Side-chain replacements in a minibinder against an Acidobacteriota cytochrome c

The binder covers a surface of Acidobacteriota cytochrome c where an oily patch lies among lysines. One helical stretch of the target presents L38, K39, K40, K42 and T43, and another G54, M55, N57, L58 and L59. Loops add N52, K60, K89 and K91. All structures and outcomes described here are computed predictions for this interface, not measurements.

Target sequence: MCKRFAGAALIAGVLVLASTSYSSPPAGDAAAGKDVFLKKCKTCHGENGQGNEGMANLLKTKIAPFDSDEVQGKSDADIKVIIVEGKGKMKPVKDISDSDINNVIAYVRTFKKK

Starting binder, 93 residues: SEEERQRQLRHFREMIKESDIEQLIQLLAIMLEFGDADYAELVRDIYNAAMAALQRRAAEQGLAEEVARTIEKLEAKYEEFLERVKRERAAAQ

In silico complex, binder last:
Amino acid sequence: MCKRFAGAALIAGVLVLASTSYSSPPAGDAAAGKDVFLKKCKTCHGENGQGNEGMANLLKTKIAPFDSDEVQGKSDADIKVIIVEGKGKMKPVKDISDSDINNVIAYVRTFKKK
Amino acid sequence: SEEERQRQLRHFREMIKESDIEQLIQLLAIMLEFGDADYAELVRDIYNAAMAALQRRAAEQGLAEEVARTIEKLEAKYEEFLERVKRERAAAQ
Repeated sequence: MCKRFAGAALIAGVLVLASTSYSSPPAGDAAAGKDVFLKKCKTCHGENGQGNEGMANLLKTKIAPFDSDEVQGKSDADIKVIIVEGKGKMKPVKDISDSDINNVIAYVRTFKKK
Repeated sequence: SEEERQRQLRHFREMIKESDIEQLIQLLAIMLEFGDADYAELVRDIYNAAMAALQRRAAEQGLAEEVARTIEKLEAKYEEFLERVKRERAAAQ
């Protein structure tokens, strides 16, 4: 049964708790990121993030593996810019939400060596 | 070199077999824009296989009209690629 009355001090405390319903953003979901990766990134980056050697040769470029220092040394923001705007021979990824970008980045981080 | 090209073609044919419509479009778009003119014969063979697979899978899924404009754009990109190859071969003579 809900208590309808409270002291003025307790009401202020309850209001503070109610105002703490401020939601924190969810961390990227690597499992969801893997699904997005397989649909949108695998063609060039390979099924296991190793870089598709056939594509690299055909384009005369390098596709760094996800476990490399080159990839893992980039910030999340830098990776997001590359996904959204493209870089060099990597075209912008179309039809990807900000949530799925965060999920893909989380998936890329799973390749970091311990 | 011809043996290496045939091995590369086999790799791409296997990749095409496992690719869905979106992945085939990605392969074609990137290859035709950035593919090196030195690989013109390989690009042609990949293009023919990937376009056939794209058209077949779009038809099988009832998406032929949805991808029609994209197919037209890819065909135009292939023509542009062939013109680039012709220009580079002429400049090398």

The binder's first helix lies against the target's N52 and the oily patch, while its second runs from K40 to K91. The following loop and third helix meet the target's L58 and K60. Each variant is built on the running best, initially the starting design, and all replacements are in the binder.

(1) With Q to L at position 8 and E to Y at position 22, predicted binding is about preserved. In the first helix, L8 rests on the target's N57, which glutamine only grazed. In the second, Y22 trades a salt bridge with the target's K40 for packing against that lysine. Gains and losses may cancel, and neither replacement is kept.

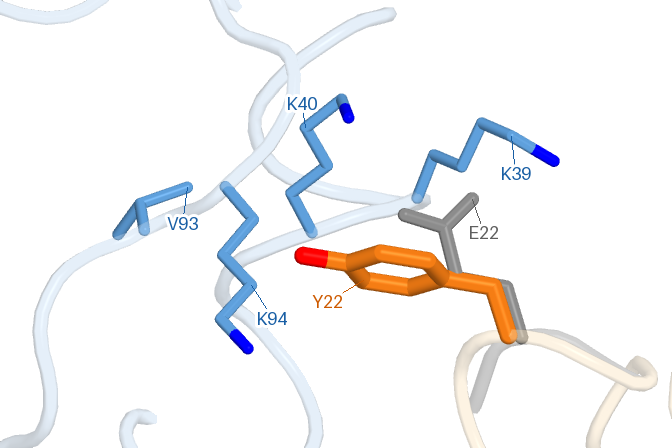
E to Y at position 22 beside target K39, K40, V93 and K94, with the old side chain gray, the new one orange and target residues blue. Dashes in these pictures mark polar contacts in a single prediction; the text goes by what most predictions agree on, which may be fewer bonds.

(2) Versus the running best, E to R at position 14 with Y to K at position 39 is predicted to bind better. Position 14, in the first helix, makes no steady target contact either way. Loop residue 39 leaves the target's L58 and K60 to lie against N57. Several other contacts disappear, so the interface does not readily explain the gain. Both replacements are carried forward.

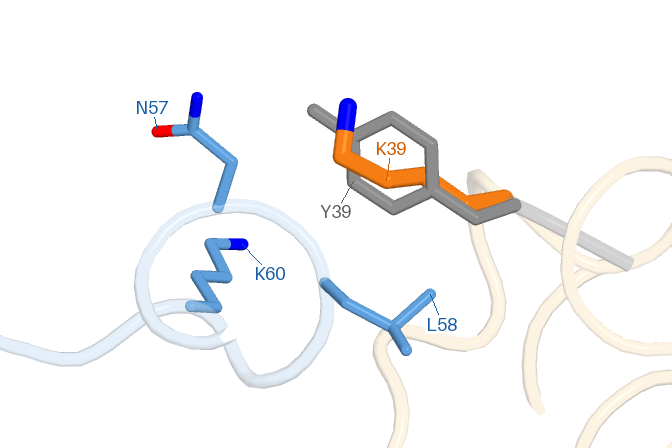
Y to K at position 39, with target N57, L58 and K60.

(3) D to E at position 20 and L to F at position 27 leave a weaker predicted binder. Loop position 20 stays clear of the target. In the second helix, F27 retains leucine's contact with the target's M55 and also reaches T43, which loses its hydrogen bond from the binder's Q26. The ring may crowd this polar contact. The variant is dropped.

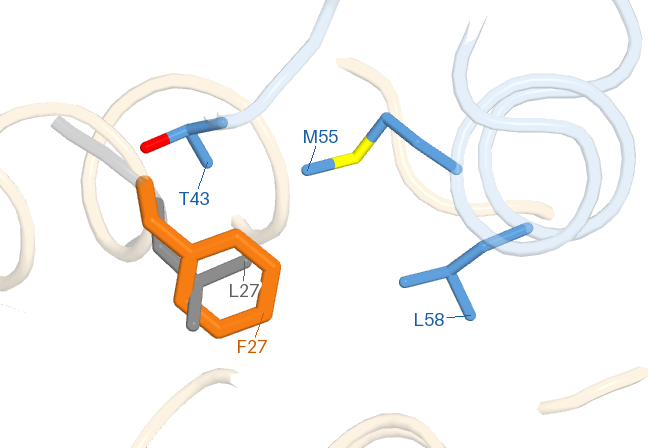
L to F at position 27, with target T43, M55 and L58.

(4) If L to H at position 27 and F to W at position 34 are applied, binding is expected to fall sharply. The complex can no longer be modelled with confidence. Histidine brings polarity where leucine covered the target's M55, and tryptophan adds bulk where phenylalanine lay on K89 and K91. Either could be responsible, and neither is retained.

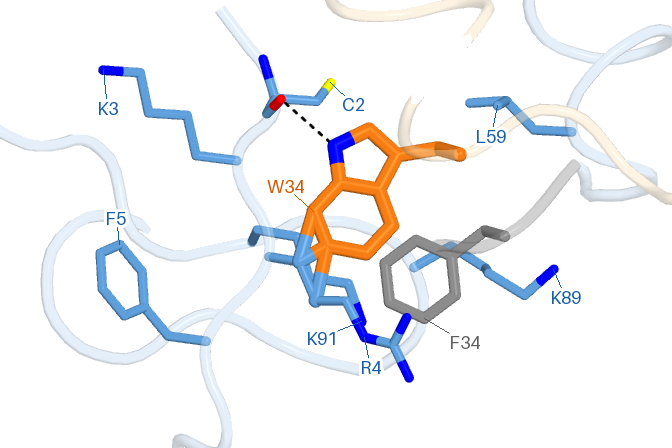
F to W at position 34, with target L59, K89, K91 and C2 through F5.

(5) The variant with H to Y at position 11 and F to A at position 12 is predicted to be far looser than the running best. No reliable binding arrangement emerges. Previously, H11 hydrogen-bonded to the target's N52 and F12 spread over G54, M55 and L58. Alanine probably cannot fill that space, though tyrosine may share the blame. Both are discarded.

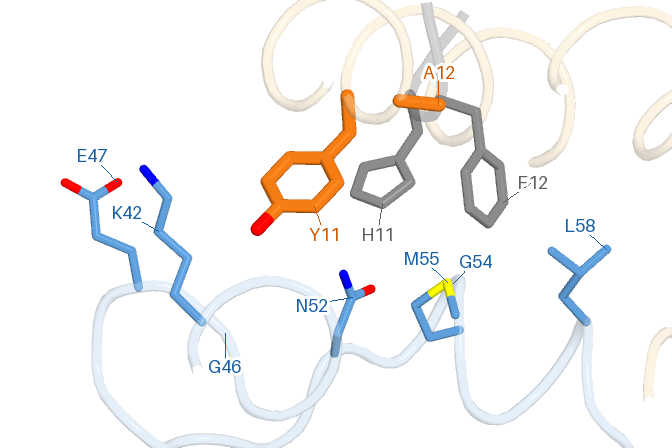
H to Y at position 11 and F to A at position 12, with target N52, G54, M55 and L58.

(6) With Q to V at position 26 and E to Q at position 33, predicted binding is diminished. Valine cannot reproduce the hydrogen bonds from Q26 to the target's T43 and K40 backbone, and loses steady contact. Further along the second helix, Q33 reduces a salt bridge with the target's K91 to a neutral hydrogen bond. Either loss could matter, and the running best stands.

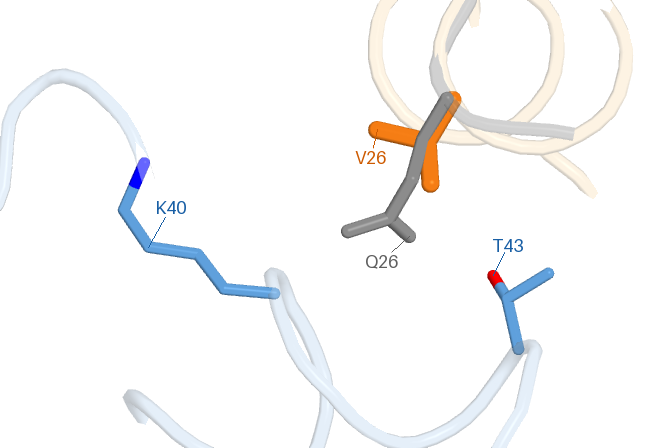
Q to V at position 26, with target K40 and T43.

(7) Versus the running best, F to T at position 12 with D to Y at position 36 binds far worse in the prediction. Its position on the target is uncertain. Threonine offers the oily patch much less surface than phenylalanine. Tyrosine may also disturb the loop where D36 lay on the target's K60 and made a backbone-to-backbone hydrogen bond with L58. Neither is kept.

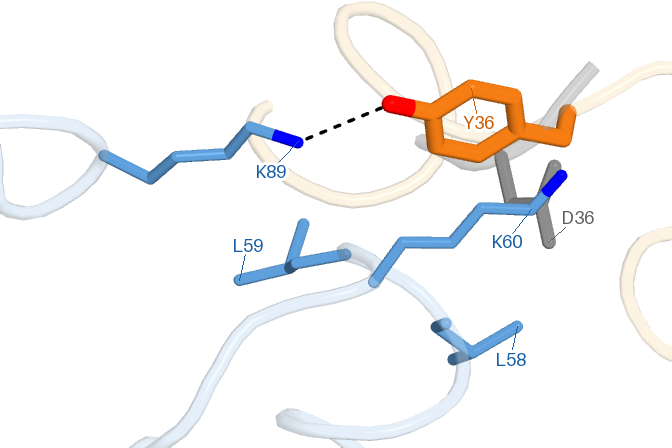
D to Y at position 36, with target L58, L59, K60 and K89.

(8) M to H at position 31 and G to I at position 35 leave a much weaker predicted binder. No dependable complex is found. Histidine is a more polar partner than methionine for the target's L58. Isoleucine may strain the loop, where G35 just brushed the target's L58 and L59, since glycine permits turns that branched residues resist. The pair is set aside.

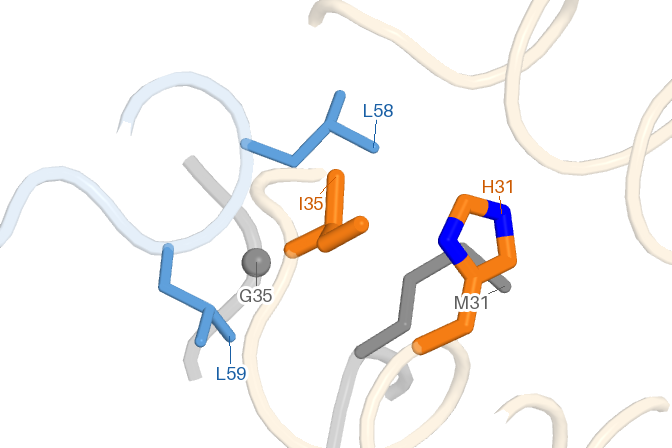
M to H at position 31 and G to I at position 35, with target L58 and L59.

(9) If G to V at position 35 and K to Q at position 73 are applied, predicted binding goes down. Position 73, in the fourth helix, stays off the interface. V35 packs against the target's L58, and the binder's D36 and D38 gain salt bridges with K60, but D36 loses its backbone hydrogen bond to L58. Loop geometry may matter more than the added contacts. The variant is dropped.

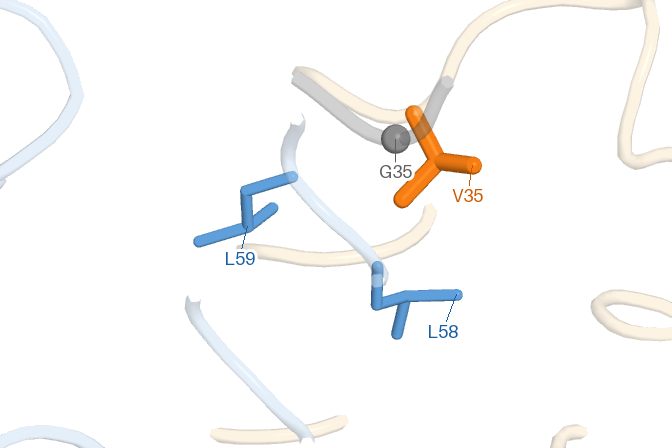
G to V at position 35, with target L58 and L59.

(10) For E to Q at position 22 with F to M at position 34, the predicted outcome is a far looser binder. Q22 gives up the salt bridge to the target's K40 with nothing in exchange. M34 still touches the target's K89 and K91, but a flexible chain may support their hydrocarbon stems less well than a flat ring. Despite new contacts elsewhere, neither replacement is kept.

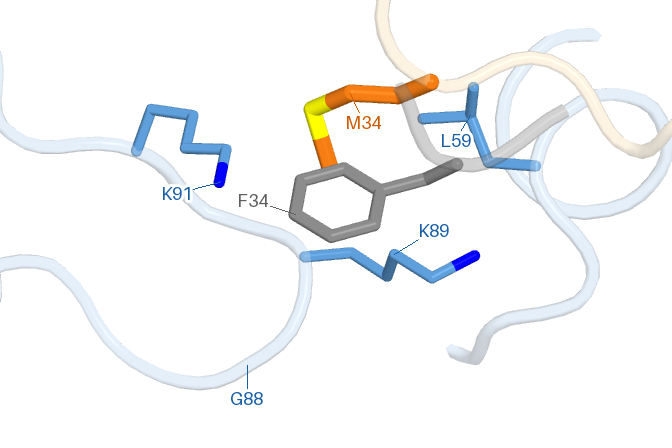
F to M at position 34, with target L59, G88, K89 and K91.

(11) With Q to M at position 23 and E to S at position 33, predicted binding is greatly diminished. In the second helix, Q23 hydrogen-bonded to the backbone of the target's L38 and K39, whereas methionine lacks an amide and rests on K42 instead. S33 hydrogen-bonds to the target's K91 but offers no opposing charge. The two losses cannot be separated, and the running best remains.

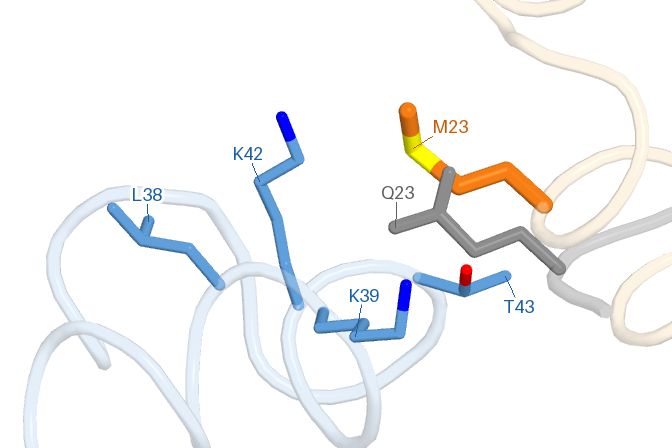
Q to M at position 23, with target L38, K39, K42 and T43.

(12) Versus the running best, E to V at position 22 with Q to E at position 23 is computed to bind far worse. V22 abandons the target's K40 and only skims K39. E23 gains a salt bridge with the target's K42 but loses the backbone hydrogen bonds, plausibly because a carboxylate cannot donate to carbonyls. The binder's H11 also releases the target's N52. Both replacements are rejected.

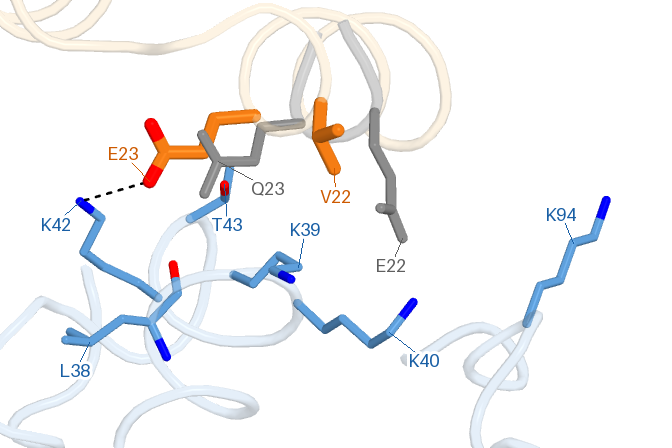
E to V at position 22 and Q to E at position 23, with target L38, K39, K40 and K42.

(13) Q to G at position 23 and E to A at position 33 leave a far weaker predicted binder. The variant cannot be placed confidently. The replacements remove the groups that held the target's L38 and K39 backbone and its K91, and glycine may also loosen the second helix. Neither is carried forward.

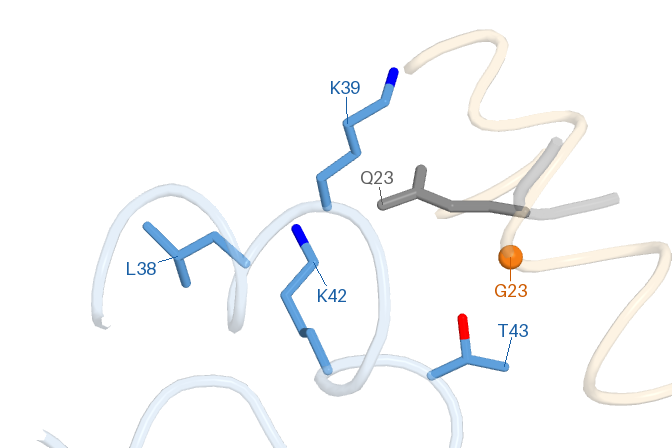
Q to G at position 23, laid onto the earlier design's pose, with target L38, K39, K42 and T43.

(14) If H to F at position 11 and E to L at position 22 are applied, binding is expected to go down. F11 lies against the target's N52 and G54 but cannot form histidine's hydrogen bond. L22 makes no steady contact where glutamate paired with the target's K40. Hydrophobicity alone seems a poor substitute for these polar contacts, and the variant is dropped.

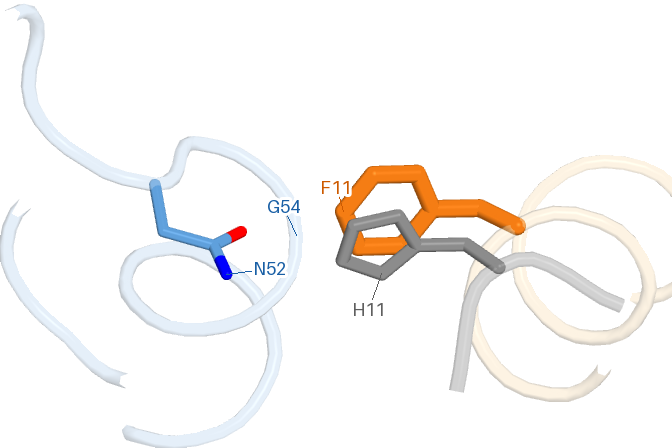
H to F at position 11, with target N52 and G54.

(15) The variant with D to T at position 20 and E to Y at position 22 is predicted to be tighter than the running best. Loop residue 20 still makes no steady target contact. Y22 replaces the salt bridge with packing on the target's K40, a contact that glutamine, valine and leucine did not make. Because tyrosine brought no clear gain in variant 1, T20 or the surrounding sequence may contribute. Both replacements are carried forward.

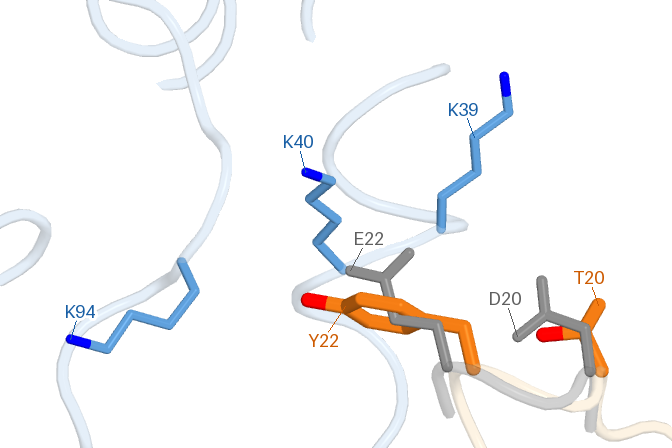
E to Y at position 22 and D to T at position 20, with target K39, K40 and K94.

(16) With A to D at position 29 and A to V at position 49, predicted binding is enhanced. In the second helix, A29 scarcely reached the target's K91, whereas D29 packs against it and forms a salt bridge, joining the binder's E33. This is the likelier source of the gain, although V49, in the third helix without steady target contact, could act indirectly. Both are kept.

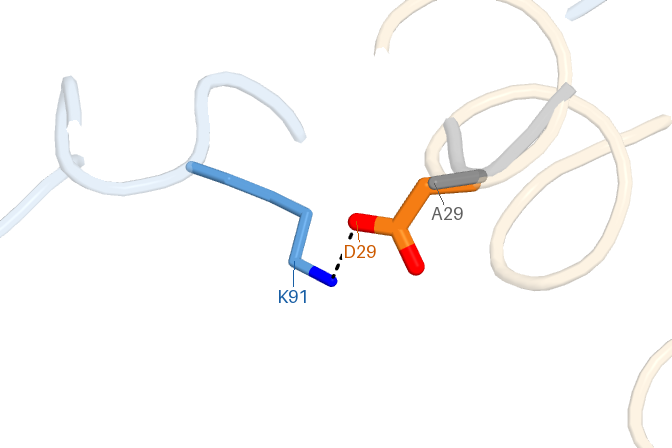
A to D at position 29, with target K91.

(17) Versus the running best, Q to L at position 8 with I to Y at position 46 is predicted to bind far worse. L8 only grazes the target's G54 and N57. In the third helix, Y46 touches the target's L58 as isoleucine did, but the binder's F12 loses its hold on G54, M55 and L58. Since L8 was tolerated in variant 1, displacement of F12 by the bulkier tyrosine is the likelier cause. Neither is retained.

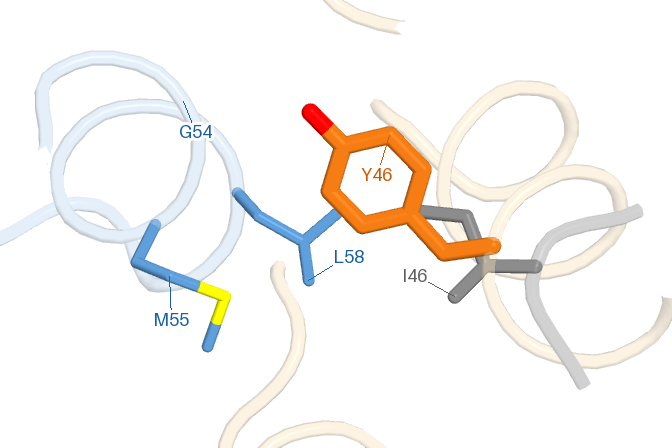
I to Y at position 46, with target G54, M55 and L58.

The best design overall is variant 16, which carries R14, T20, Y22, D29, K39 and V49. It has a confidently modelled interface and is predicted to bind far better than the starting design.

Final sequence: SEEERQRQLRHFRRMIKESTIYQLIQLLDIMLEFGDADKAELVRDIYNVAMAALQRRAAEQGLAEEVARTIEKLEAKYEEFLERVKRERAAAQ

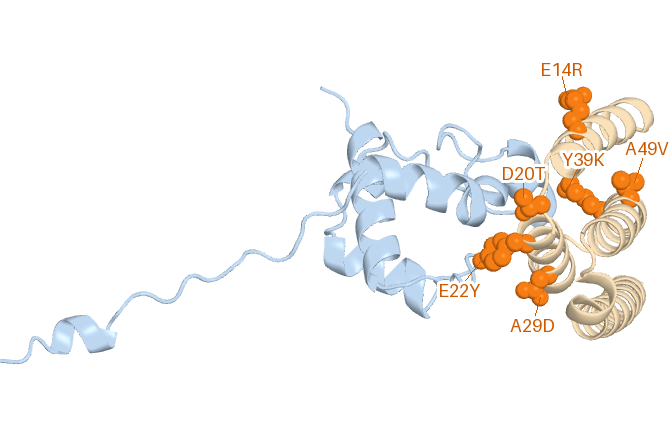
The final complex, with the target pale blue, the binder pale orange and side chains that differ from the start as orange spheres.

The predictions favor a close-fitting hydrophobic cover for the target's M55, L58 and L59, supplied by the binder's F12, L27, I30, M31, L42 and I46. Around it they favor hydrogen-bonding side chains: H11 for the target's N52, Q23 for the L38 and K39 backbone, and Q26 for T43 and the K40 backbone. The target's lysines appear to suit both acids and rings. The binder's D29 and E33 pair with K91, F34 lies on K89 and K91, and Y22 packs on K40 while, in the final model, hydrogen-bonding to the K94 backbone.

Because replacements come in pairs, individual preferences remain inferences. The predictions argue against shrinking the binder's F12, adding bulk at positions 27 or 46, neutralizing E33, and placing branched residues at G35, beside the backbone bond from D36 to the target's L58. They also disfavor giving up the amides of Q23 and Q26, even when the exchange offers a new salt bridge.